# Mutating a nanobody against a universal stress protein

The nanobody covers a surface of helices and beta strands where acidic side chains lie among hydrophobic patches and a few basic residues. This surface belongs to our target, a universal stress protein from unclassified Spirochaetota.

Target sequence: MSDKKIKFLVAVGFSEKPEDVLEKAVEVARKYKAKVYTIHVIAEMPKLTFYYDAYRLWEDFRDSAVTEAMDLLKRYIGKMAEDYRDIEPIIEVGDPGIKILEKAEELDVDLIIMGHHVRTGLTHILHQNSCERVVRHSKKPVLMFNVVEDE

Starting nanobody: QVQLVESGGGLVQAGGSLRLSCAASRRTFSFGYMAWFRQAPGKEREFVAKIRTSDDSTTYGDSVKGRFTISRDKGKNTVYLQMDSLKPEDTAVYYCAATYSTFSLNSPRSYGYWGQGTQVTVSS

Computed backbone of the complex, before any changes:
């Protein structure tokens, strides 16, 4: 096995779209015999300092959410990347854009792969876009697959 | 803001044993990995051991394998390092480290939470 392994970081949402970023990422990974790291980021709870008990409930929920997300990601990998063995699931907690950028640097990946959902109705652009943050701030190449959603 | 607090360091003669402990300063989410690193004077921080909290699987640095044991309290953000058959070369400041990530390398950059360190000195 080569000591220099090409590495991809694939950002995975649990969307139910027929065309799947992970499936496309694995197609590319096969051509390069790349190590694939799949990352799903669970959003950090906003500061809810007003309600002590609500924060404690979120702490317990978050631990369960990490376990459930890892299970889902593993099943998703098994479904979408069934014969590709060089693939590692990662769950992070925090801001998706920041955590993707940090993990890409930590692992020294060669490529970040993401999906971008193109919306056709009333825009939700006010929502913070992790894809835009990654593209603007990444020191690594970024590959975007556009996913068109019909209303 | 969560900090890690180490304890159990000290002076011990070669061949002796010490047990280090580390705990989060307050209740927080379960970490995905907890680890120990050490730093001897003039050297870079060296990986000693890590434990994955989901299944308690362990990894050790080559220089401590067979002599050191990492363990934790289930359901808590507390980790231990049992150090047996200590050698003068084990003299260092030992640091507890942790990450919420479900993935970690054997390097300091995988860890976002650190203790202030505890000194271990092994005399000849």
């Amino acid at each position: 096995m080569s000591d220099k392994k090409i590495k991809f970081l694939v950002a995975v949402g649990f969307s139910e779209k027929p065309e799947d970023v992970l499936e496309k990422a694995v197609e590319v990974a096969r051509k390069y015999k790349a190590k694939v790291y799949t990352i799903h980021v669970i959003a950090e709870m906003p500061k809810l300092t007003f309600y002590y008990d609500a924060y404690r409930l979120w702490e317990d929920f978050r631990d369960s959410a990490v376990t459930e997300a890892m299970d889902l990601l593993k099943r998703y990998i098994g479904k979408m990347a069934e014969d590709y063995r060089d693939i590692e699931p990662i769950i992070e907690v925090g801001d998706p854009g920041i955590k993707i950028l940090e993990k890409a640097e930590e692992l020294d990946v060669d490529l970040i792969i993401m999906g971008h959902h193109v919306r056709t109705g009333l825009t939700h652009i006010l929502h913070q876009n992790s894809c835009e943050r990654v593209v603007r701030h990444s020191k690594k190449p970024v590959l975007m697959f556009n996913v068109v959603e019909d209303e | 803001q969560v900090q890690l607090v180490e304890s159990g360091g000290g002076l011990v003669q070669a061949g002796g044993s010490l047990r280090l402990s580390c705990a989060a300063s307050r209740r927080t989410f379960s970490f995905g990995y907890m680890a120990w690193f050490r730093q001897a004077p003039g050297k870079e921080r060296e990986f000693v051991a890590k434990i994955r909290t989901s299944d308690d699987s362990t990894t050790y640095g080559d220089s401590v394998k067979g002599r050191f044991t990492i363990s934790r309290d289930k359901g808590k953000n507390t980790v231990y390092l049992q150090m047996d058959s200590l050698k003068p070369e084990d003299t260092a400041v030992y640091y507890c480290a942790a990450t919420y990530s479900t993935f970690s390398l054997n390097s300091p950059r995988s860890y976002g939470y650190w203790g202030q360190g505890t000194q271990v000195t092994v005399s000849s």

Every structure and outcome here is a model's prediction, untested by experiment. Residues are numbered sequentially along each chain, with no antibody numbering scheme. Each candidate carries mutations in the binder and is compared with the reference, the best design so far.

1. Do F29Y's neighbours on the target welcome a trio of mutations, F29->Y, S30->N and R109->S, or is binding disfavoured? In the binder's CDR1 loop, F29 rests against target W58, E59 and R62, and S30 hydrogen-bonds to target D63; in CDR3, R109 bonds to the backbone of target E106. The trio is predicted to disfavour binding. The model cannot place this candidate reliably, so no single mutation can be blamed.

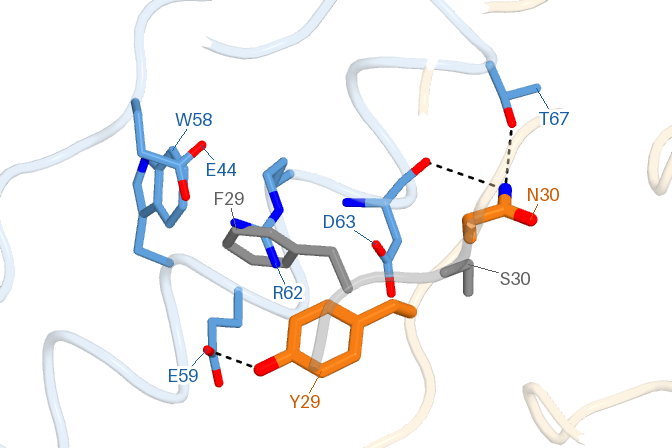
F29->Y and S30->N near target W58, E59, R62 and D63, with old side chains gray, new ones orange and target residues blue. Only one of the repeated predictions is pictured each time, with dashes for its possible hydrogen bonds; some don't hold up in repeat predictions, and the text doesn't count them.

2. If only improvements are worth making, does a candidate with R27->F, S30->L and S101->G qualify? Binder R27 forms a salt bridge with target E59, S30 bonds to target D63, and S101 in CDR3 hydrogen-bonds to target E92 and K103. It doesn't; predicted binding falls steeply. No dependable pose emerges, plausibly because none of the replacements can supply those polar side-chain contacts.

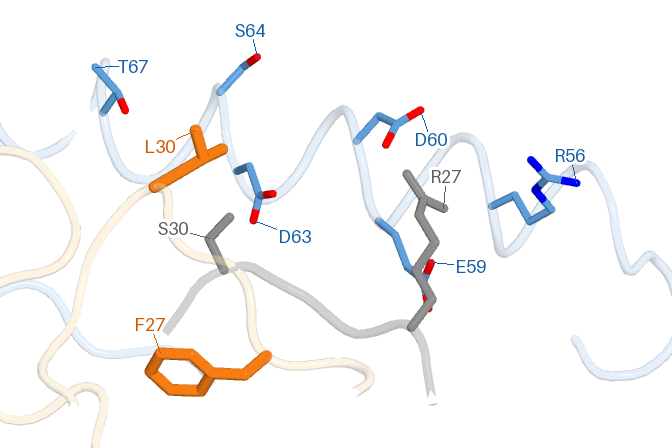
S30->L and R27->F laid onto the reference pose, near target E59 and D63.

3. Would you expect T28->K, at a CDR1 position that only grazes target E59, to destabilise the complex? Yes, the complex is likely destabilised. Lysine might seem suited to an acidic neighbour, but the pose is uncertain and the contacts offer no explanation.

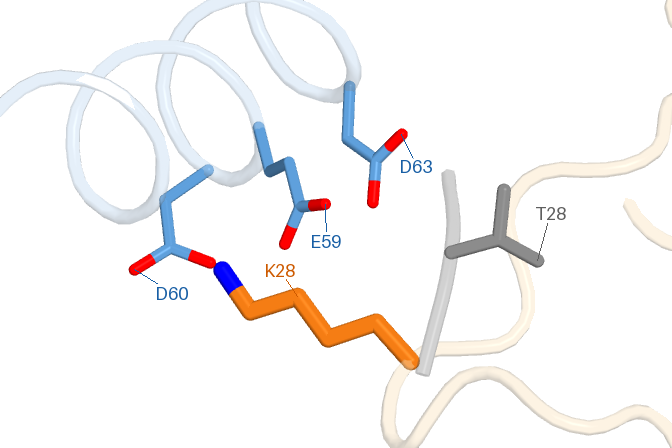
T28->K laid onto the reference pose, near target E59, D60 and D63.

4. How do T102->S, F103->G and L105->I in CDR3 change affinity? Binder T102 lies against target M70 and pairs backbones with I91 in a target strand. F103 nestles among target Y37, E88, I90 and L107, and L105 leans on target E106. They probably lower it. The binder finds no settled placement, and losing the aromatic ring is a plausible contributor.

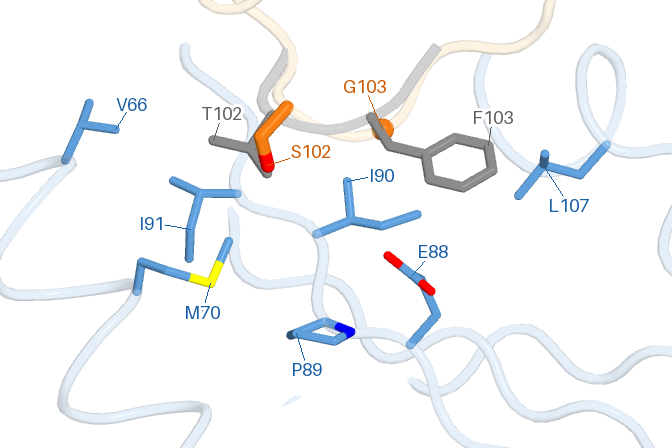
T102->S and F103->G laid onto the reference pose, near target M70, I90, I91 and L107.

5. How does binding shift, if at all, with F103->R, L105->N and S110->H? Binder F103 occupies that largely hydrophobic patch, while L105 touches target E106 and S110 hydrogen-bonds to it. Predicted binding shifts sharply downward. There is no trustworthy structure to inspect, though putting a charge where the ring sat may be costly.

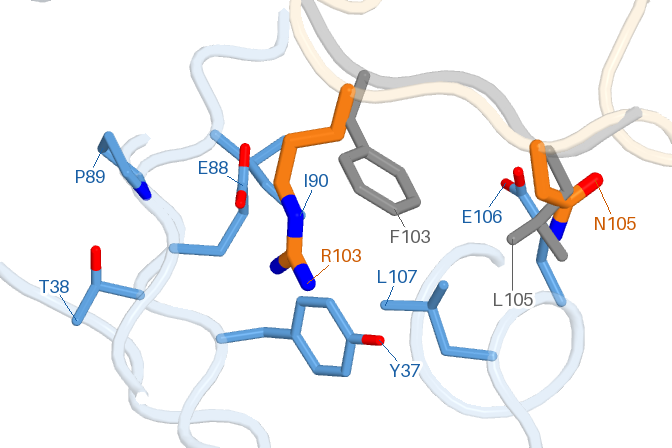
F103->R and L105->N laid onto the reference pose, near target Y37, I90, E106 and L107.

6. Does S104->V, replacing a CDR3 serine with no lasting target contact, leave binding intact? Yes, and it is predicted to improve it. The valine only brushes target K103 and E106, but binder F103 gains a backbone hydrogen bond to target K103. Binder S30 and Y100 settle against target D63 and R62 respectively, while binder F29 leaves target W58 and R62. Valine may act indirectly by shaping the loop. This candidate becomes the reference.

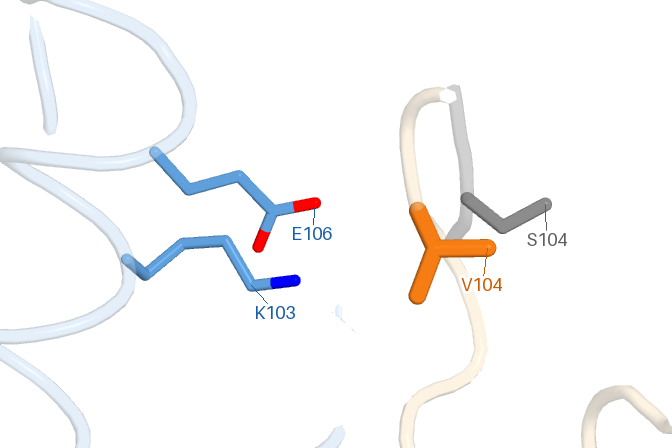
S104->V beside target K103 and E106.

7. Do R26->S, Y100->N and T102->N favour or disfavour binding? R26 in CDR1 hydrogen-bonds to target Y52, near the like charge of target R56. Y100 in CDR3 bonds to target R62 and contacts target V93, and T102 pairs with target I91. In the model, they disfavour it. The binder docks differently: S26 has no steady partner, N100 reaches target E88, I90 and K103, and N102 bonds to target E92 and E106. These contacts apparently fail to make up for the original strand pairing.

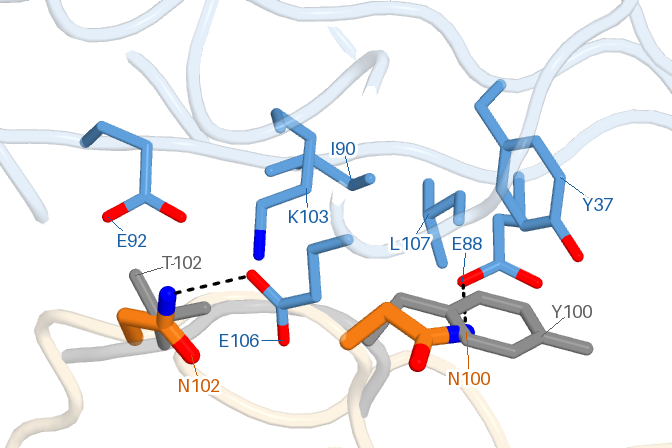
Y100->N and T102->N near target E88, I90, E92 and E106, with the old binder laid onto the new pose.

8. Does a candidate with S101->V, T102->S and S110->L qualify as an improvement? All three original residues make hydrogen bonds: S101 to target E92 and K103, T102 to target I91, and S110 to target E106. It doesn't; computed binding drops greatly. The pose is unresolved, but exchanging two hydroxyls for hydrocarbon beside charged residues may be responsible.

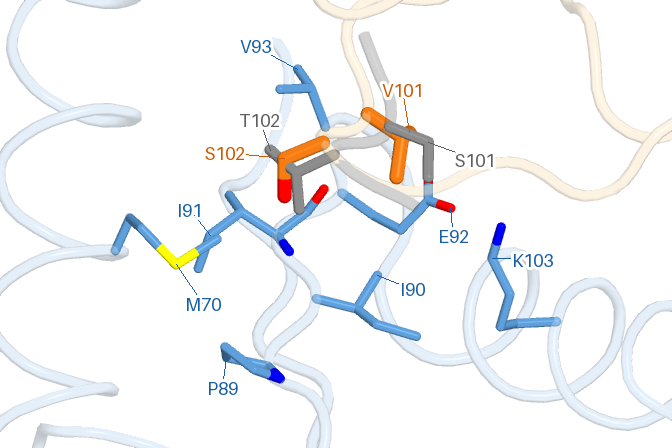
S101->V and T102->S laid onto the reference pose, near target I91, E92 and K103.

9. Would you expect T28->K, S30->R and S110->G to destabilise the complex? Binder T28 now has no regular partner, while S30 and S110 hydrogen-bond to target D63 and E106 respectively. No, the complex is likely stabilised. The new contacts are light: K28 with target D60 and D63, R30 with target D63 and T67, and G110 with target E106. Positive charge near an acidic helix may help, although T28->K alone fared worse in the starting design. All three mutations enter the reference.

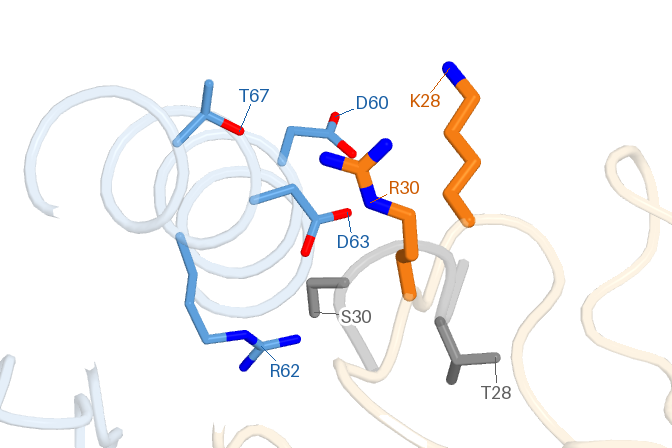
S30->R and T28->K near target D60, D63 and T67.

10. How do R30->K, Y100->F and R109->L change affinity? Binder R30 skims target D63 and T67, Y100 bonds to target R62 and contacts target V93, and R109 forms a salt bridge with target E105. They probably lower it a great deal. The model settles on no clear arrangement; losing the tyrosine hydroxyl and the charge at 109 could both matter.

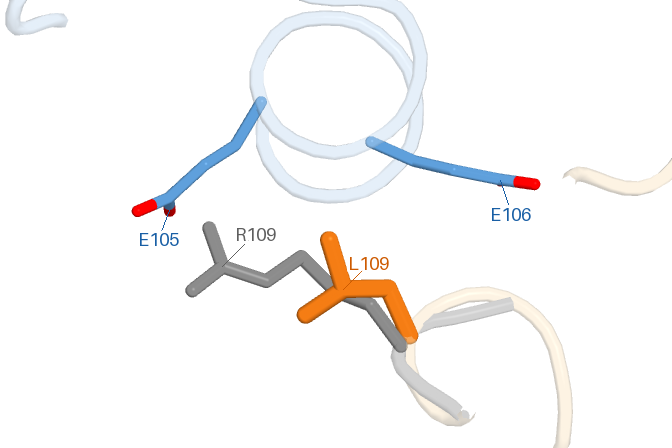
R109->L laid onto the reference pose, beside target E105 and E106.

11. How does binding shift, if at all, with R26->Y, F31->L and G112->D? Binder R26 now rests on target Y55, while F31 in CDR1 and G112 in CDR3 make no sustained target contact. Predicted binding shifts strongly upward. Y26 grazes target Y55, L31 stays clear, and D112 forms a salt bridge with target K99 despite nearby target E92 and E102. Binder K28 also gains a salt bridge to target E44, and F29 reaches target V66. The new charge pairs may explain the gain, but no mutation is isolated. All three join the reference.

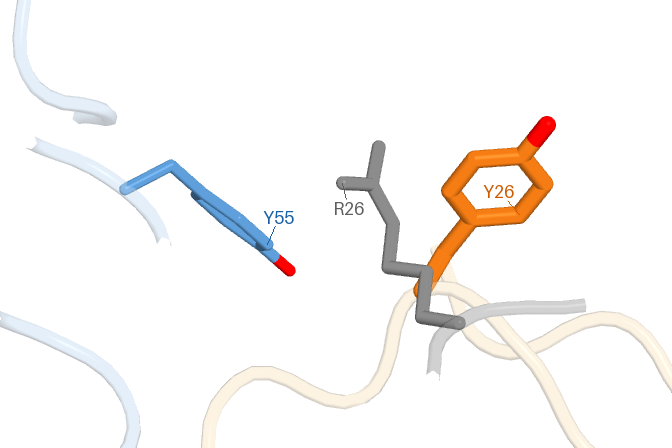
R26->Y beside target Y55, with the old binder laid onto the new pose.

12. Does L105->T leave binding intact? The leucine lies against target L107 and makes a backbone hydrogen bond to target E106. Yes, predicted binding is essentially untouched. Threonine keeps that bond and adds another to E106, but binder F29 loses target V66 and binder R109 loses its bridge to target E105. Gains and losses may cancel, and the reference keeps leucine.

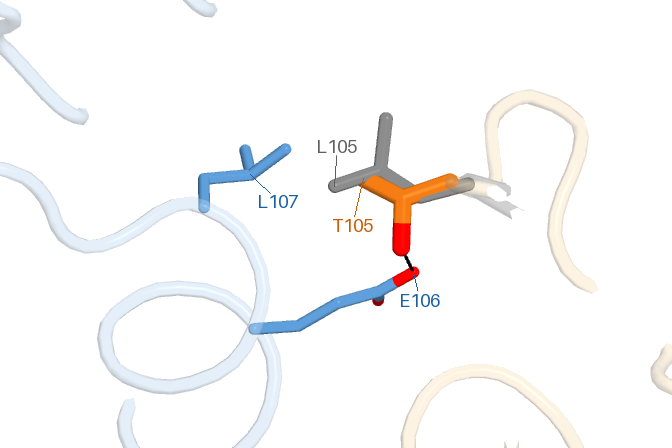
L105->T beside target E106 and L107.

13. Does Y100->W, enlarging a ring that now sits on target V93, favour or disfavour binding? It is predicted to disfavour binding strongly. Tryptophan contacts target R62 and V93, but the pose moves. Binder R27 and K28 lose their salt bridges to target D63 and E44, and binder F29 leaves target I42. The bigger ring seems to pry CDR1 out of place.

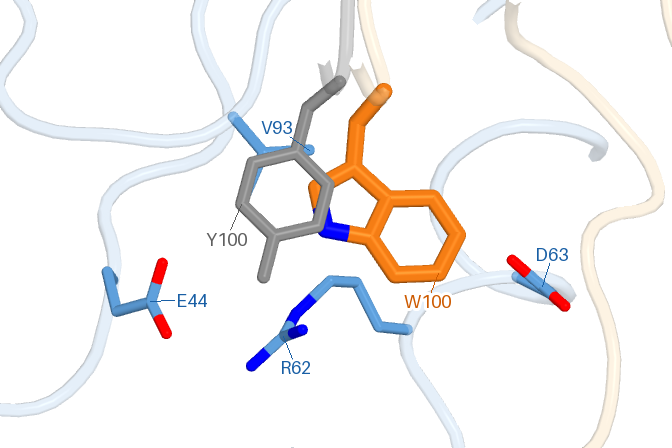
Y100->W among target E44, R62, D63 and V93.

14. On a budget reserved for improvements, do S54->T, L105->T and R109->K qualify? S54 in CDR2 has no steady target partner, L105 contacts target E106 and L107, and R109 pairs with target E105. They don't; modelled binding is flat, and the reference stands. T54 remains unengaged, T105 bonds to target E106, and K109 preserves the salt bridge, suggesting that lysine can stand in for arginine. Binder K28 loses its bridge to target E44 without evident net cost.

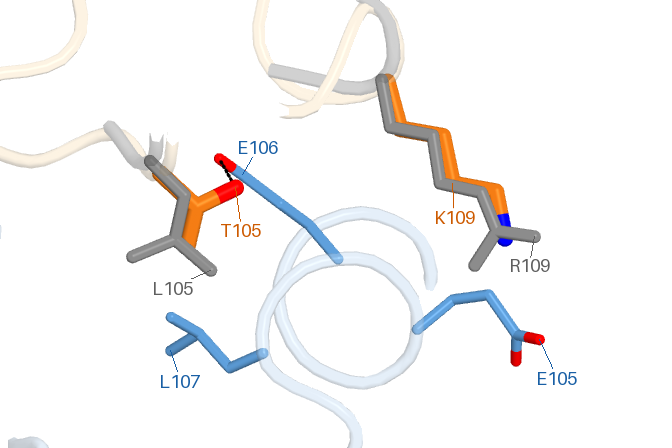
L105->T and R109->K beside target E105, E106 and L107.

15. Would you expect L105->F, at the same leucine beside target E106 and L107, to destabilise the complex? Yes, the complex is likely destabilised. Phenylalanine keeps those contacts, while binder R109 trades its salt bridge with target E105 for a bond to that residue's backbone. Yet L105->T alone loses this bridge harmlessly, so the contacts don't explain the decline; the ring may simply be too bulky.

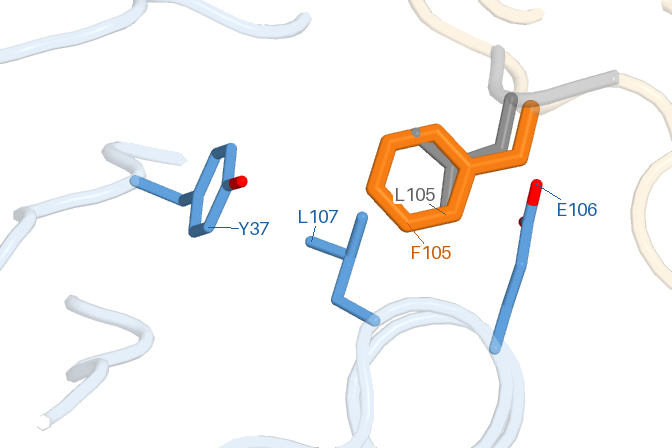
L105->F near target Y37, E106 and L107.

16. How do F29->I, F103->D and L105->Y change affinity? Binder F29 now sits among target I42, R62, V66 and V93, F103 among target Y37, E88, I90 and L107, and L105 against target L107. They probably lower it severely. No reliable pose results. Aspartate would be ill suited to a hydrophobic patch bordered by glutamate, though the other mutations may contribute.

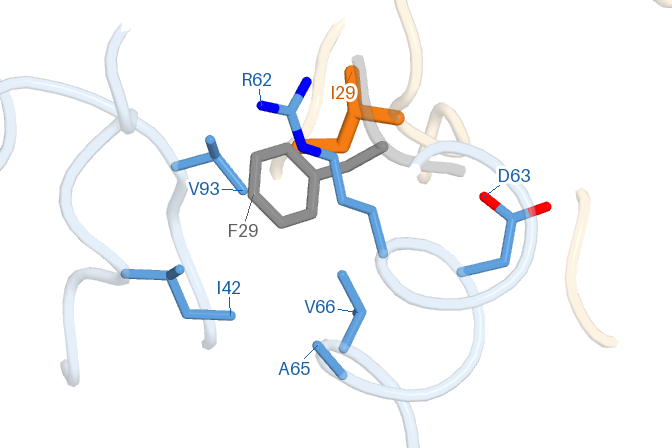
F29->I laid onto the reference pose, near target I42, R62, V66 and V93.

17. How does binding shift with F29->I alone, replacing the ring held by target I42, R62, V66 and V93? Predicted binding shifts downward. Isoleucine merely brushes target E59, R62 and D63, and the pose slides. Binder Y100 gains contact with target R62, but binder R27 and K28 lose their bridges to target D63 and E44, and R27 approaches the like-charged target R56. The ring probably helps anchor CDR1.

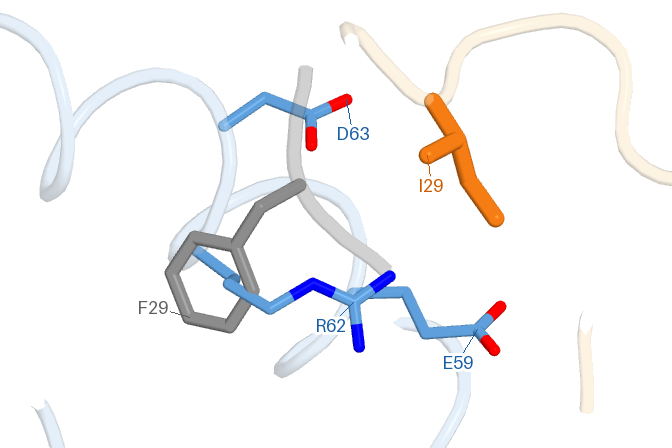
F29->I near target E59, R62 and D63, with the old binder laid onto the new pose.

18. Do K28->D, S101->K and D112->E leave binding intact? Binder K28 pairs with target E44, S101 bonds to target E92 and K103, and D112 pairs with target K99. No, they are predicted to impair it badly. The placement is uncertain, but aspartate may repel target E44, and lysine may not fit the serine's space.

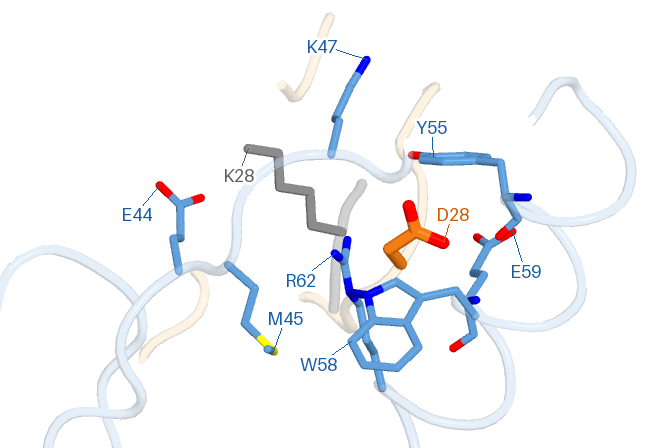
K28->D laid onto the reference pose, near target E44, K47 and R62.

The best design overall is candidate 11, predicted to bind far better than the start. It carries R26->Y, T28->K, S30->R, F31->L, S104->V, S110->G and G112->D.

Final nanobody: QVQLVESGGGLVQAGGSLRLSCAASYRKFRLGYMAWFRQAPGKEREFVAKIRTSDDSTTYGDSVKGRFTISRDKGKNTVYLQMDSLKPEDTAVYYCAATYSTFVLNSPRGYDYWGQGTQVTVSS

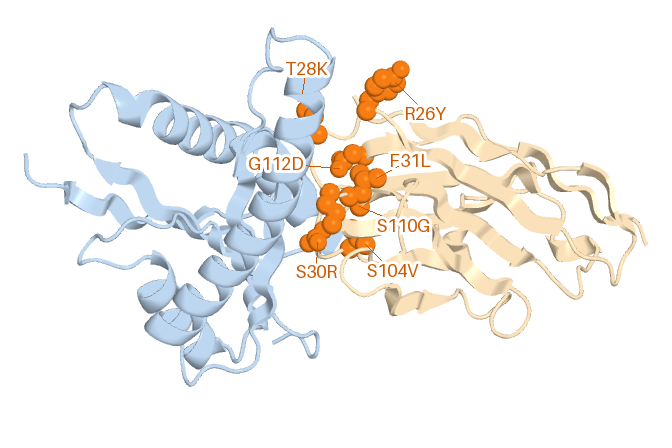
The whole final complex, with the target pale blue, the binder pale orange and side chains that differ from the start as orange spheres.

What, then, does this target want? The predictions favour a CDR3 that lies along the target's strand, with small polar S101 between target E92 and K103, T102 paired with target I91, and aromatic F103 against target Y37, I90 and L107. Valine at binder position 104 helps despite little direct contact. Binder position 105 accepts leucine or threonine, while a positive residue at 109 and aspartate at 112 meet target E105 and K99 respectively.

In CDR1, the predictions favour phenylalanine at 29 against target I42, V66 and V93. Basic residues at 27, 28 and 30 flank it and face target E44, E59 and D63, although support for these charges comes from combined mutations.

They disfavour tryptophan at binder position 100, phenylalanine at 105 and isoleucine at 29, each tested alone. Less directly, they warn against removing the ring at 103, replacing the residues at 101 and 102, or giving up positive charges that face the target's acidic side chains.